# Fitting a nanobody to a SnoaL-like protein

A phenylalanine sits next to the very end of the target sequence, on a helix that also carries exposed leucines. The target is a SnoaL-like protein from Ilumatobacter fluminis, and the binder modelled against this site was a 115-residue nanobody. All structures and binding effects described here were computed, not measured.

Target sequence: MGDDTTTIDAAELDARCARFFQYSAAHAWDALANLCSPDTVFAQNGHDTDLAGLLAMVDGLTSSGIEYSYSNVRRVVAPEARTVVEQHHVILRRGDGVEATPDACIVMQFDEDGAITRVEEYLDTAALAPLFA

Starting nanobody: QVQLVESGGALVQPGGSLRLSCAASGFTSSPLLMRWYRQAPGKEREWVAGMLVPFHVTSYEDSVKGRFTISRDDARNTVYLQMNSLKPEDTAVYYCNVYARRDYWGQGTQVTVSS

At the start, the binder's CDR2 met that phenylalanine, F132, through L52 and S59, while its F55 lay among target leucines. CDR1 reached the target stretch from A56 to I66. Each design was made from the current lead, the best sequence up to that point, and compared with it.

## 1. V57->H

The binder's V57, in CDR2, rested against target T125. With V57->H, predicted affinity decreased relative to the starting nanobody.

The histidine hydrogen-bonded to T125 and also reached target F132, so the contacts did not explain the loss. Extra contacts need not mean a better design, and valine stayed.

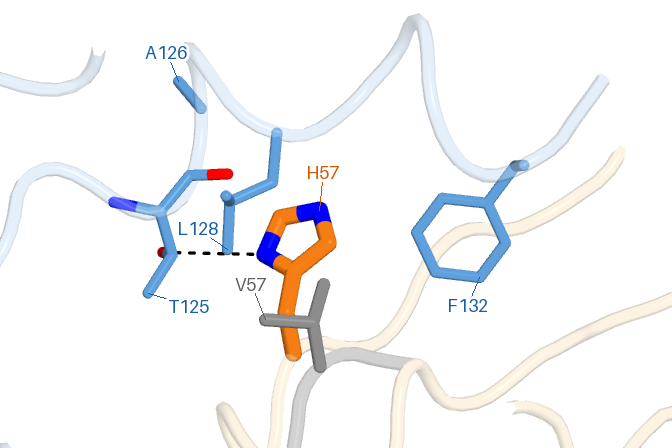
V57->H beside target T125, L128 and F132, with the old side chain in gray, the new one in orange and target residues in blue. In every panel, a dashed line is a polar contact in that particular model; the description keeps to bonds found in a majority of the models.

## 2. L52->S/Y99->L

In CDR2, L52 lay against target L128, L131 and F132, while Y99 in CDR3 only grazed target S64. The pair of mutations made predicted binding much weaker.

No reliable bound arrangement emerged. Serine was probably too small and polar for the hydrophobic patch, although the tyrosine replacement may have contributed.

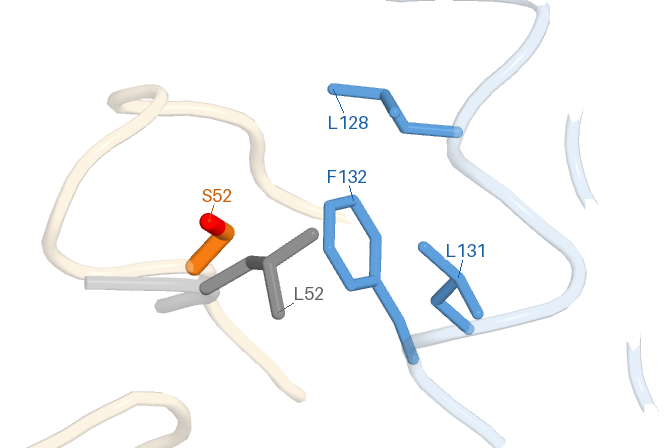
L52->S with target L128, L131 and F132.

## 3. L52->K/R101->T

Lysine replaced the same leucine, and threonine replaced R101 of CDR3, which had brushed target S63 and S64. Modelled binding went sharply down against the current lead.

K52 retained only F132 of the patch, T101 skimmed S63, and binder S59 lost its contact with F132. A charge among nonpolar side chains was a plausible cause, but this design could not separate the mutations.

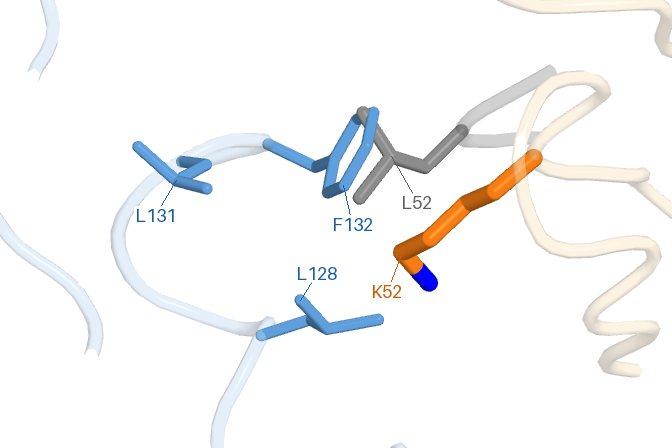
L52->K facing target L128, L131 and F132.

## 4. L52->K

Here lysine alone replaced the leucine that covered target L128, L131 and F132. Predicted binding of the target deteriorated greatly.

The nanobody could not be placed with confidence. L52->K was therefore enough to do the damage, probably because burying a charged group strips away its water, and this patch offered no opposite charge in return.

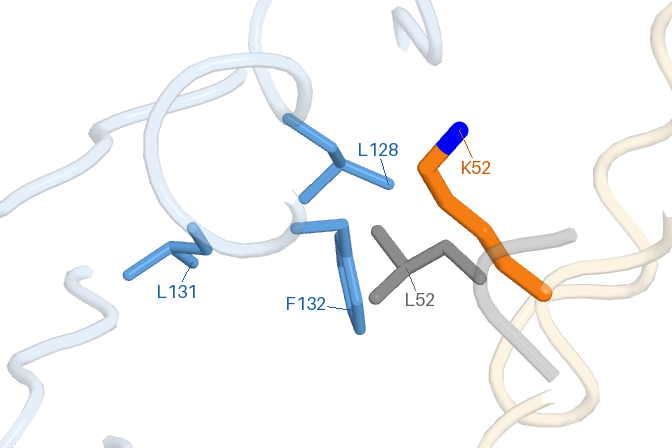
The single mutation L52->K near target L128, L131 and F132.

## 5. S30->R/G50->N/P54->A

S30 in CDR1 hydrogen-bonded to the backbone of target A56 and, through its own backbone, to D59. In CDR2, G50 lay just within reach of target F132, and P54 sat against M57, G60 and L61. Think of this combination as a large predicted downgrade.

It yielded no dependable complex to inspect. Losing proline's rigidity or crowding the glycine position might have disturbed CDR2, but no single mutation could be blamed.

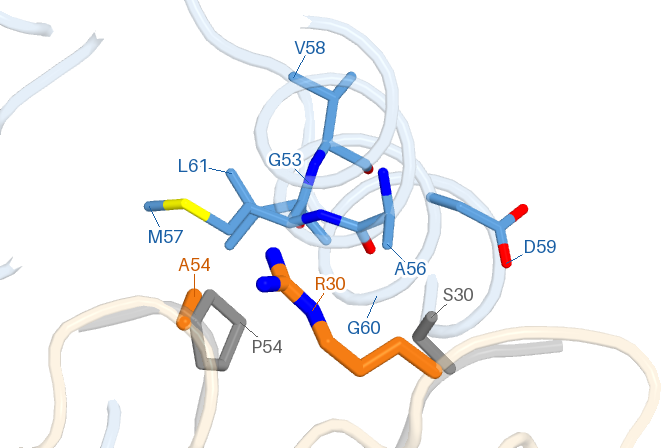
S30->R/P54->A laid onto the earlier design's pose, near target A56, M57, D59, G60 and L61.

## 6. S30->L/F55->N

This design changed S30, the partner of target A56 and D59, along with CDR2's F55, which nestled among target L61, L92, L123 and L128. The computed effect on binding was strongly unfavorable.

Again the binding mode was uncertain. A small polar amide would be a poor substitute for an aromatic ring in a leucine-lined pocket, though the share of S30->L was unknown. The starting nanobody remained the lead.

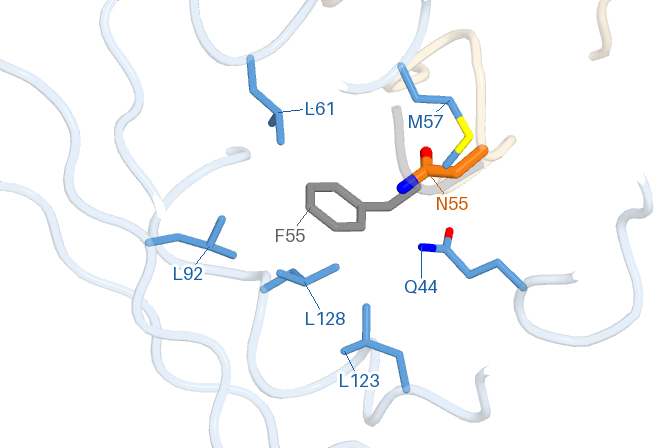
F55->N superimposed on the earlier pose, among target L61, L92, L123 and L128.

## 7. S30->E

Only S30 changed, the CDR1 serine bonded to target A56 and D59. With glutamate there, predicted affinity increased, and this design became the current lead.

E30 itself made only glancing contact with target G60 and S64. However, binder S29 gained a hydrogen bond to D59, and binder L32 traded its packing against S64 for a backbone hydrogen bond to it, while also reaching target R94. The benefit may have come from CDR1 settling differently.

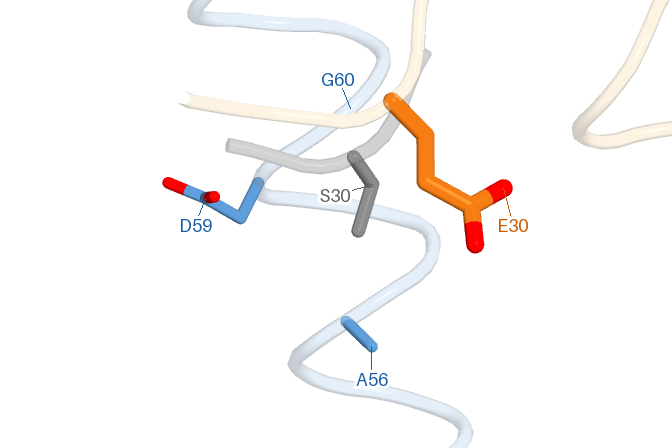
S30->E alongside target A56, D59 and G60.

## 8. L32->W/R35->N/H56->Y

In the new lead's CDR1, L32 touched target S64, I66 and R94, and R35 hydrogen-bonded to the backbone of F132. H56 in CDR2 leaned on target H47. Together the mutations made modelled binding weaker.

W32 engaged target M57, G60 and L61, while binder P54 and F55 both lost L61. N35 hardly reached F132, and Y56 had no lasting partner. The bulky tryptophan may have displaced its neighbors, but either other mutation could also have been costly.

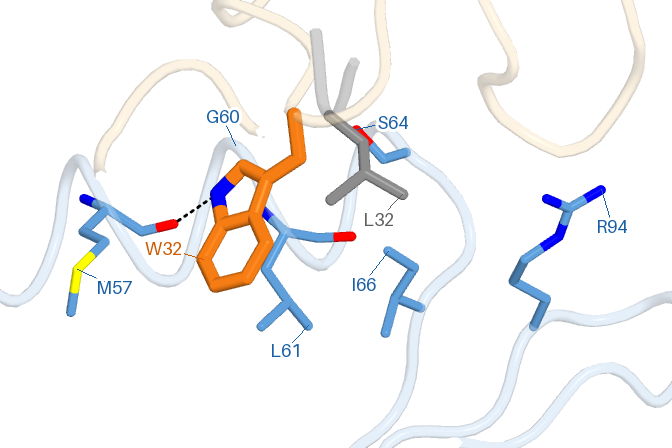
L32->W amid target M57, G60, L61, S64, I66 and R94.

## 9. R35->T

This mutation removed only the arginine that bonded to the backbone of target F132. Predicted binding went down against the current lead.

T35 scarcely met F132. Binder Y37 picked up a bond to that backbone, but S29 lost its bond to target D59, and L32 lost its links to S64 and I66. Arginine's long reach to the target's tail probably helped position CDR1, a job that shorter threonine or asparagine would struggle to do.

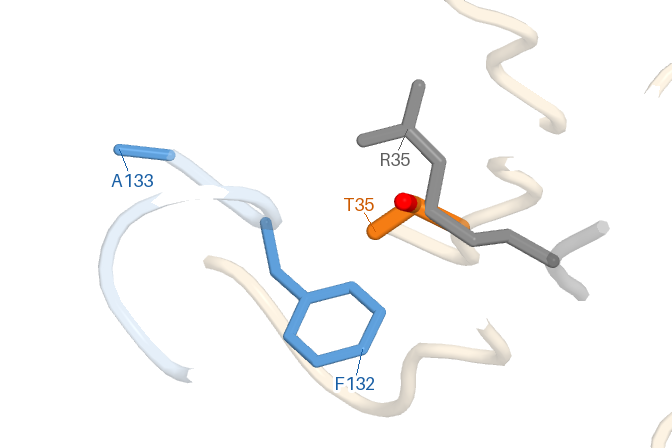
R35->T next to target F132 and A133.

## 10. S29->N/L33->P/G50->D

In CDR1, S29 hydrogen-bonded to target D59 and S63, and L33 pressed against F132, which G50 of CDR2 lightly touched. After these mutations, computed binding deteriorated severely.

No trustworthy pose was found. Proline could have distorted the backbone, and aspartate would have brought a charge near a nonpolar ring, but neither effect was isolated.

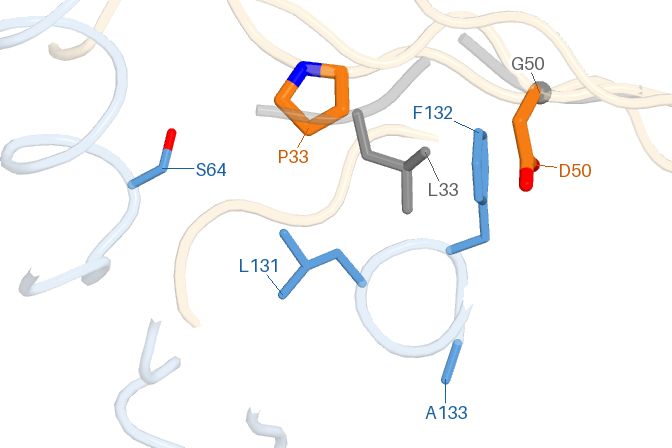
L33->P/G50->D overlaid on the earlier pose, with target S64, L131, F132 and A133.

## 11. H56->Q/S59->T

Both positions lay in CDR2, H56 against target H47 and S59 against target F132. The pair amounted to a downgrade in predicted binding.

The new side chains kept those partners, yet CDR1 lost its hydrogen bonds from S29 to target D59 and from L32 to target S64. The cost may thus have arisen away from the mutated positions.

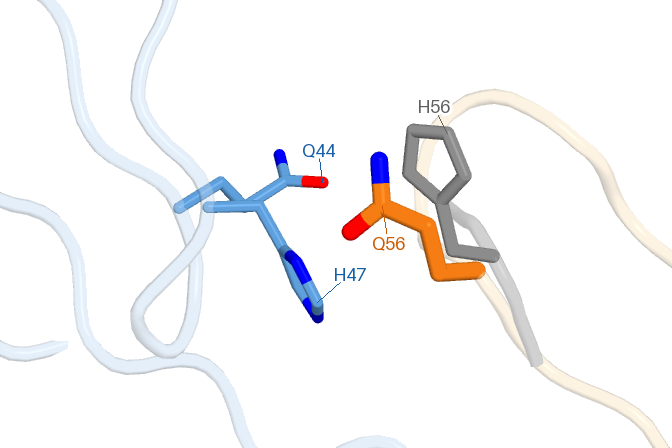
H56->Q beside target Q44 and H47.

## 12. L52->F/A100->G

L52 still covered target L128, L131 and F132, and A100 in CDR3 had a marginal contact with target S64. The predicted effect on binding was favorable, so both mutations joined E30 in the current lead.

F52 kept L131 and F132 and exchanged L128 for target L61. Binder L32 moved from target S64, I66 and R94 to M57, G60 and L61. Unlike serine or lysine, phenylalanine preserved a hydrophobic surface, although the gain could also have come from glycine freeing CDR3.

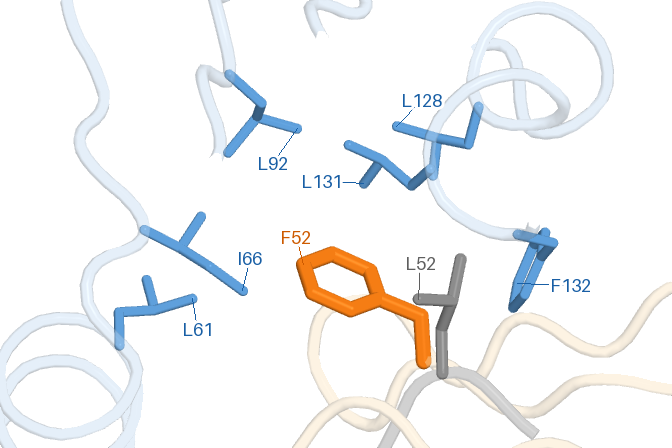
L52->F surrounded by target L61, L128, L131 and F132.

## 13. S29->R/G50->V

Binder S29 was bonded to target D59 and S63, and G50 sat at the fringe of F132. For this variant, predicted affinity decreased steeply relative to the current lead.

R29 formed a salt bridge with D59 and V50 contacted F132, but the whole nanobody shifted, and its R35 lost hold of F132. Attractive local contacts apparently did not make up for the altered fit. Position 50 may have had little room for a side chain, though it was never changed alone.

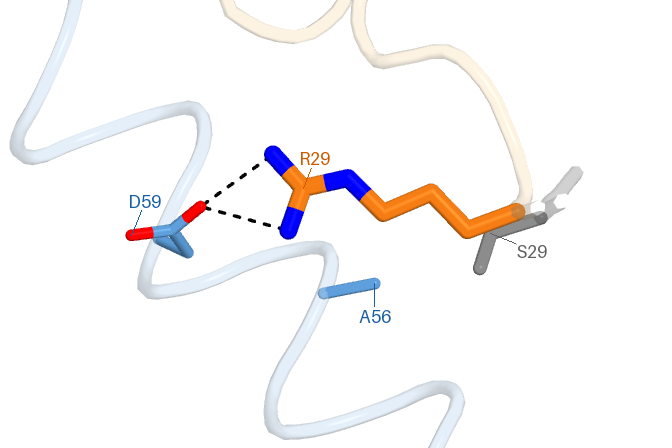
S29->R near target A56 and D59, with the old binder laid onto the new pose.

## 14. L32->F/F52->L/H56->R

In the lead, L32 touched target M57, G60 and L61, F52 touched L61, L131 and F132, and H56 rested on H47. These mutations made predicted binding stronger, and all were carried forward with E30 and G100.

F32 spanned target L61, I66 and R94, the restored L52 regained L128, and R56 added a hydrogen bond to H47. Binder F55 recovered target L92 and L128, although binder R35 and W47 lost contact with F132. An aromatic ring at 32 in place of one at 52 may have let F55 sit better in its pocket, but the credit belonged to the combination.

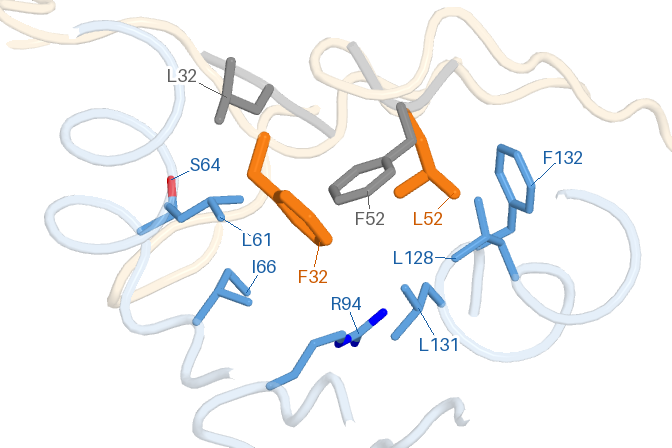
F52->L/L32->F with target L61, I66, R94, L128, L131 and F132.

## 15. E30->W/L52->I/P54->Q

E30 in CDR1 skirted target A56, G60, S63 and S64. In CDR2, L52 occupied its original patch and P54 met target M57. Modelled binding was down compared with the current lead.

Despite its size, W30 only grazed G60. I52 lost target L128, while Q54 touched M57 and L61. Isoleucine's different branching or the loss of proline's stiffness might have outweighed the added contacts.

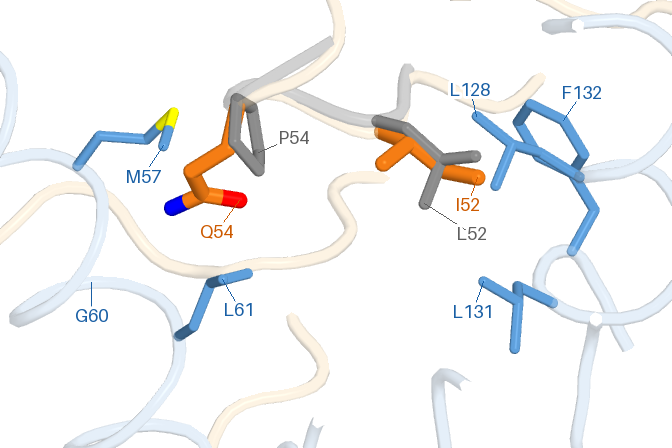
L52->I/P54->Q near target M57, L61, L128, L131 and F132.

## 16. E30->P/S59->I

Proline replaced the loosely engaged E30, and isoleucine replaced binder S59, a neighbor of target F132. Predicted binding of the target deteriorated.

Both new residues kept the old partners, binder F32 gained target L131, and R35 regained its bond to the F132 backbone. The contacts offered no explanation for the decline.

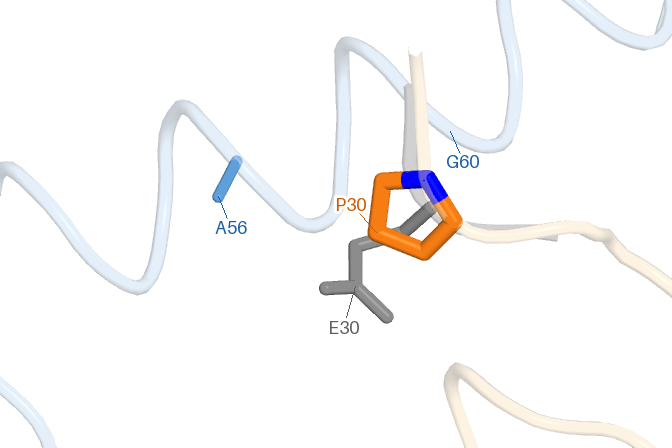
E30->P beside target A56 and G60.

## 17. L33->I/R56->K

L33 in CDR1 lay against target F132, and R56 in CDR2 hydrogen-bonded to target H47. Think of these chemically conservative mutations as a major downgrade to predicted binding.

I33 touched target L131 instead of F132, and K56 stayed against H47 without the hydrogen bond. Side-chain shape probably mattered at one or both positions, since hydrophobicity and charge were preserved.

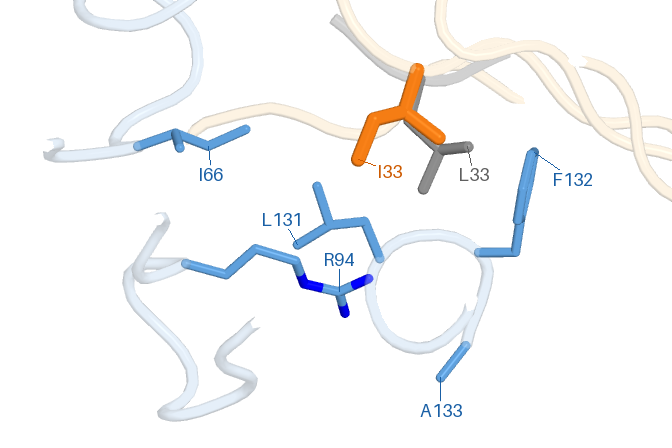
L33->I among target I66, R94, L131 and F132.

## The resulting nanobody

Design 14 was the best overall, with far better predicted binding than the start and a confidently modelled interface. Its net mutations were S30->E/L32->F/H56->R/A100->G, as position 52 had returned to leucine.

Final sequence: QVQLVESGGALVQPGGSLRLSCAASGFTSEPFLMRWYRQAPGKEREWVAGMLVPFRVTSYEDSVKGRFTISRDDARNTVYLQMNSLKPEDTAVYYCNVYGRRDYWGQGTQVTVSS

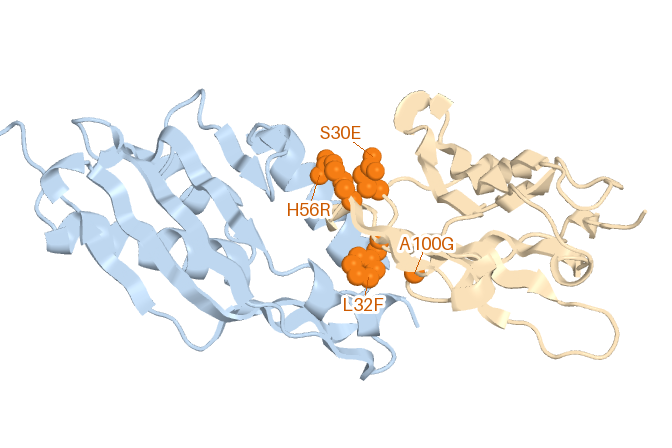
The whole final complex, with the target in pale blue, the binder in pale orange and side chains that differ from the start as orange spheres.

## What this target wants from a binder

The predictions favored a hydrophobic center: leucine at binder position 52 against target L128, L131 and F132, with phenylalanine also accommodated. The best design kept L33, V57 and S59 around target F132, F55 among target L92, L123 and L128, and P54 against target M57. It added F32 across target L61, I66 and R94.

Around that center, the predictions favored glutamate over serine at binder position 30, with S29 bonding to target D59. They also favored the long R35, which ended up bonded to the backbone of target A133 despite lying near the like-charged R94. Binder R56 bonded to target H47, and CDR3's Y99 and R101 to the backbones of target G95 and T62. Support for F32, R56 and G100 came only from combinations.

The clearest mutations to avoid, each unfavorable alone, were L52->K, R35->T and V57->H. Designs that put a small polar residue at 52 or 55, added a side chain at 50 or replaced L33 all fared far worse in the predictions, though always alongside other mutations.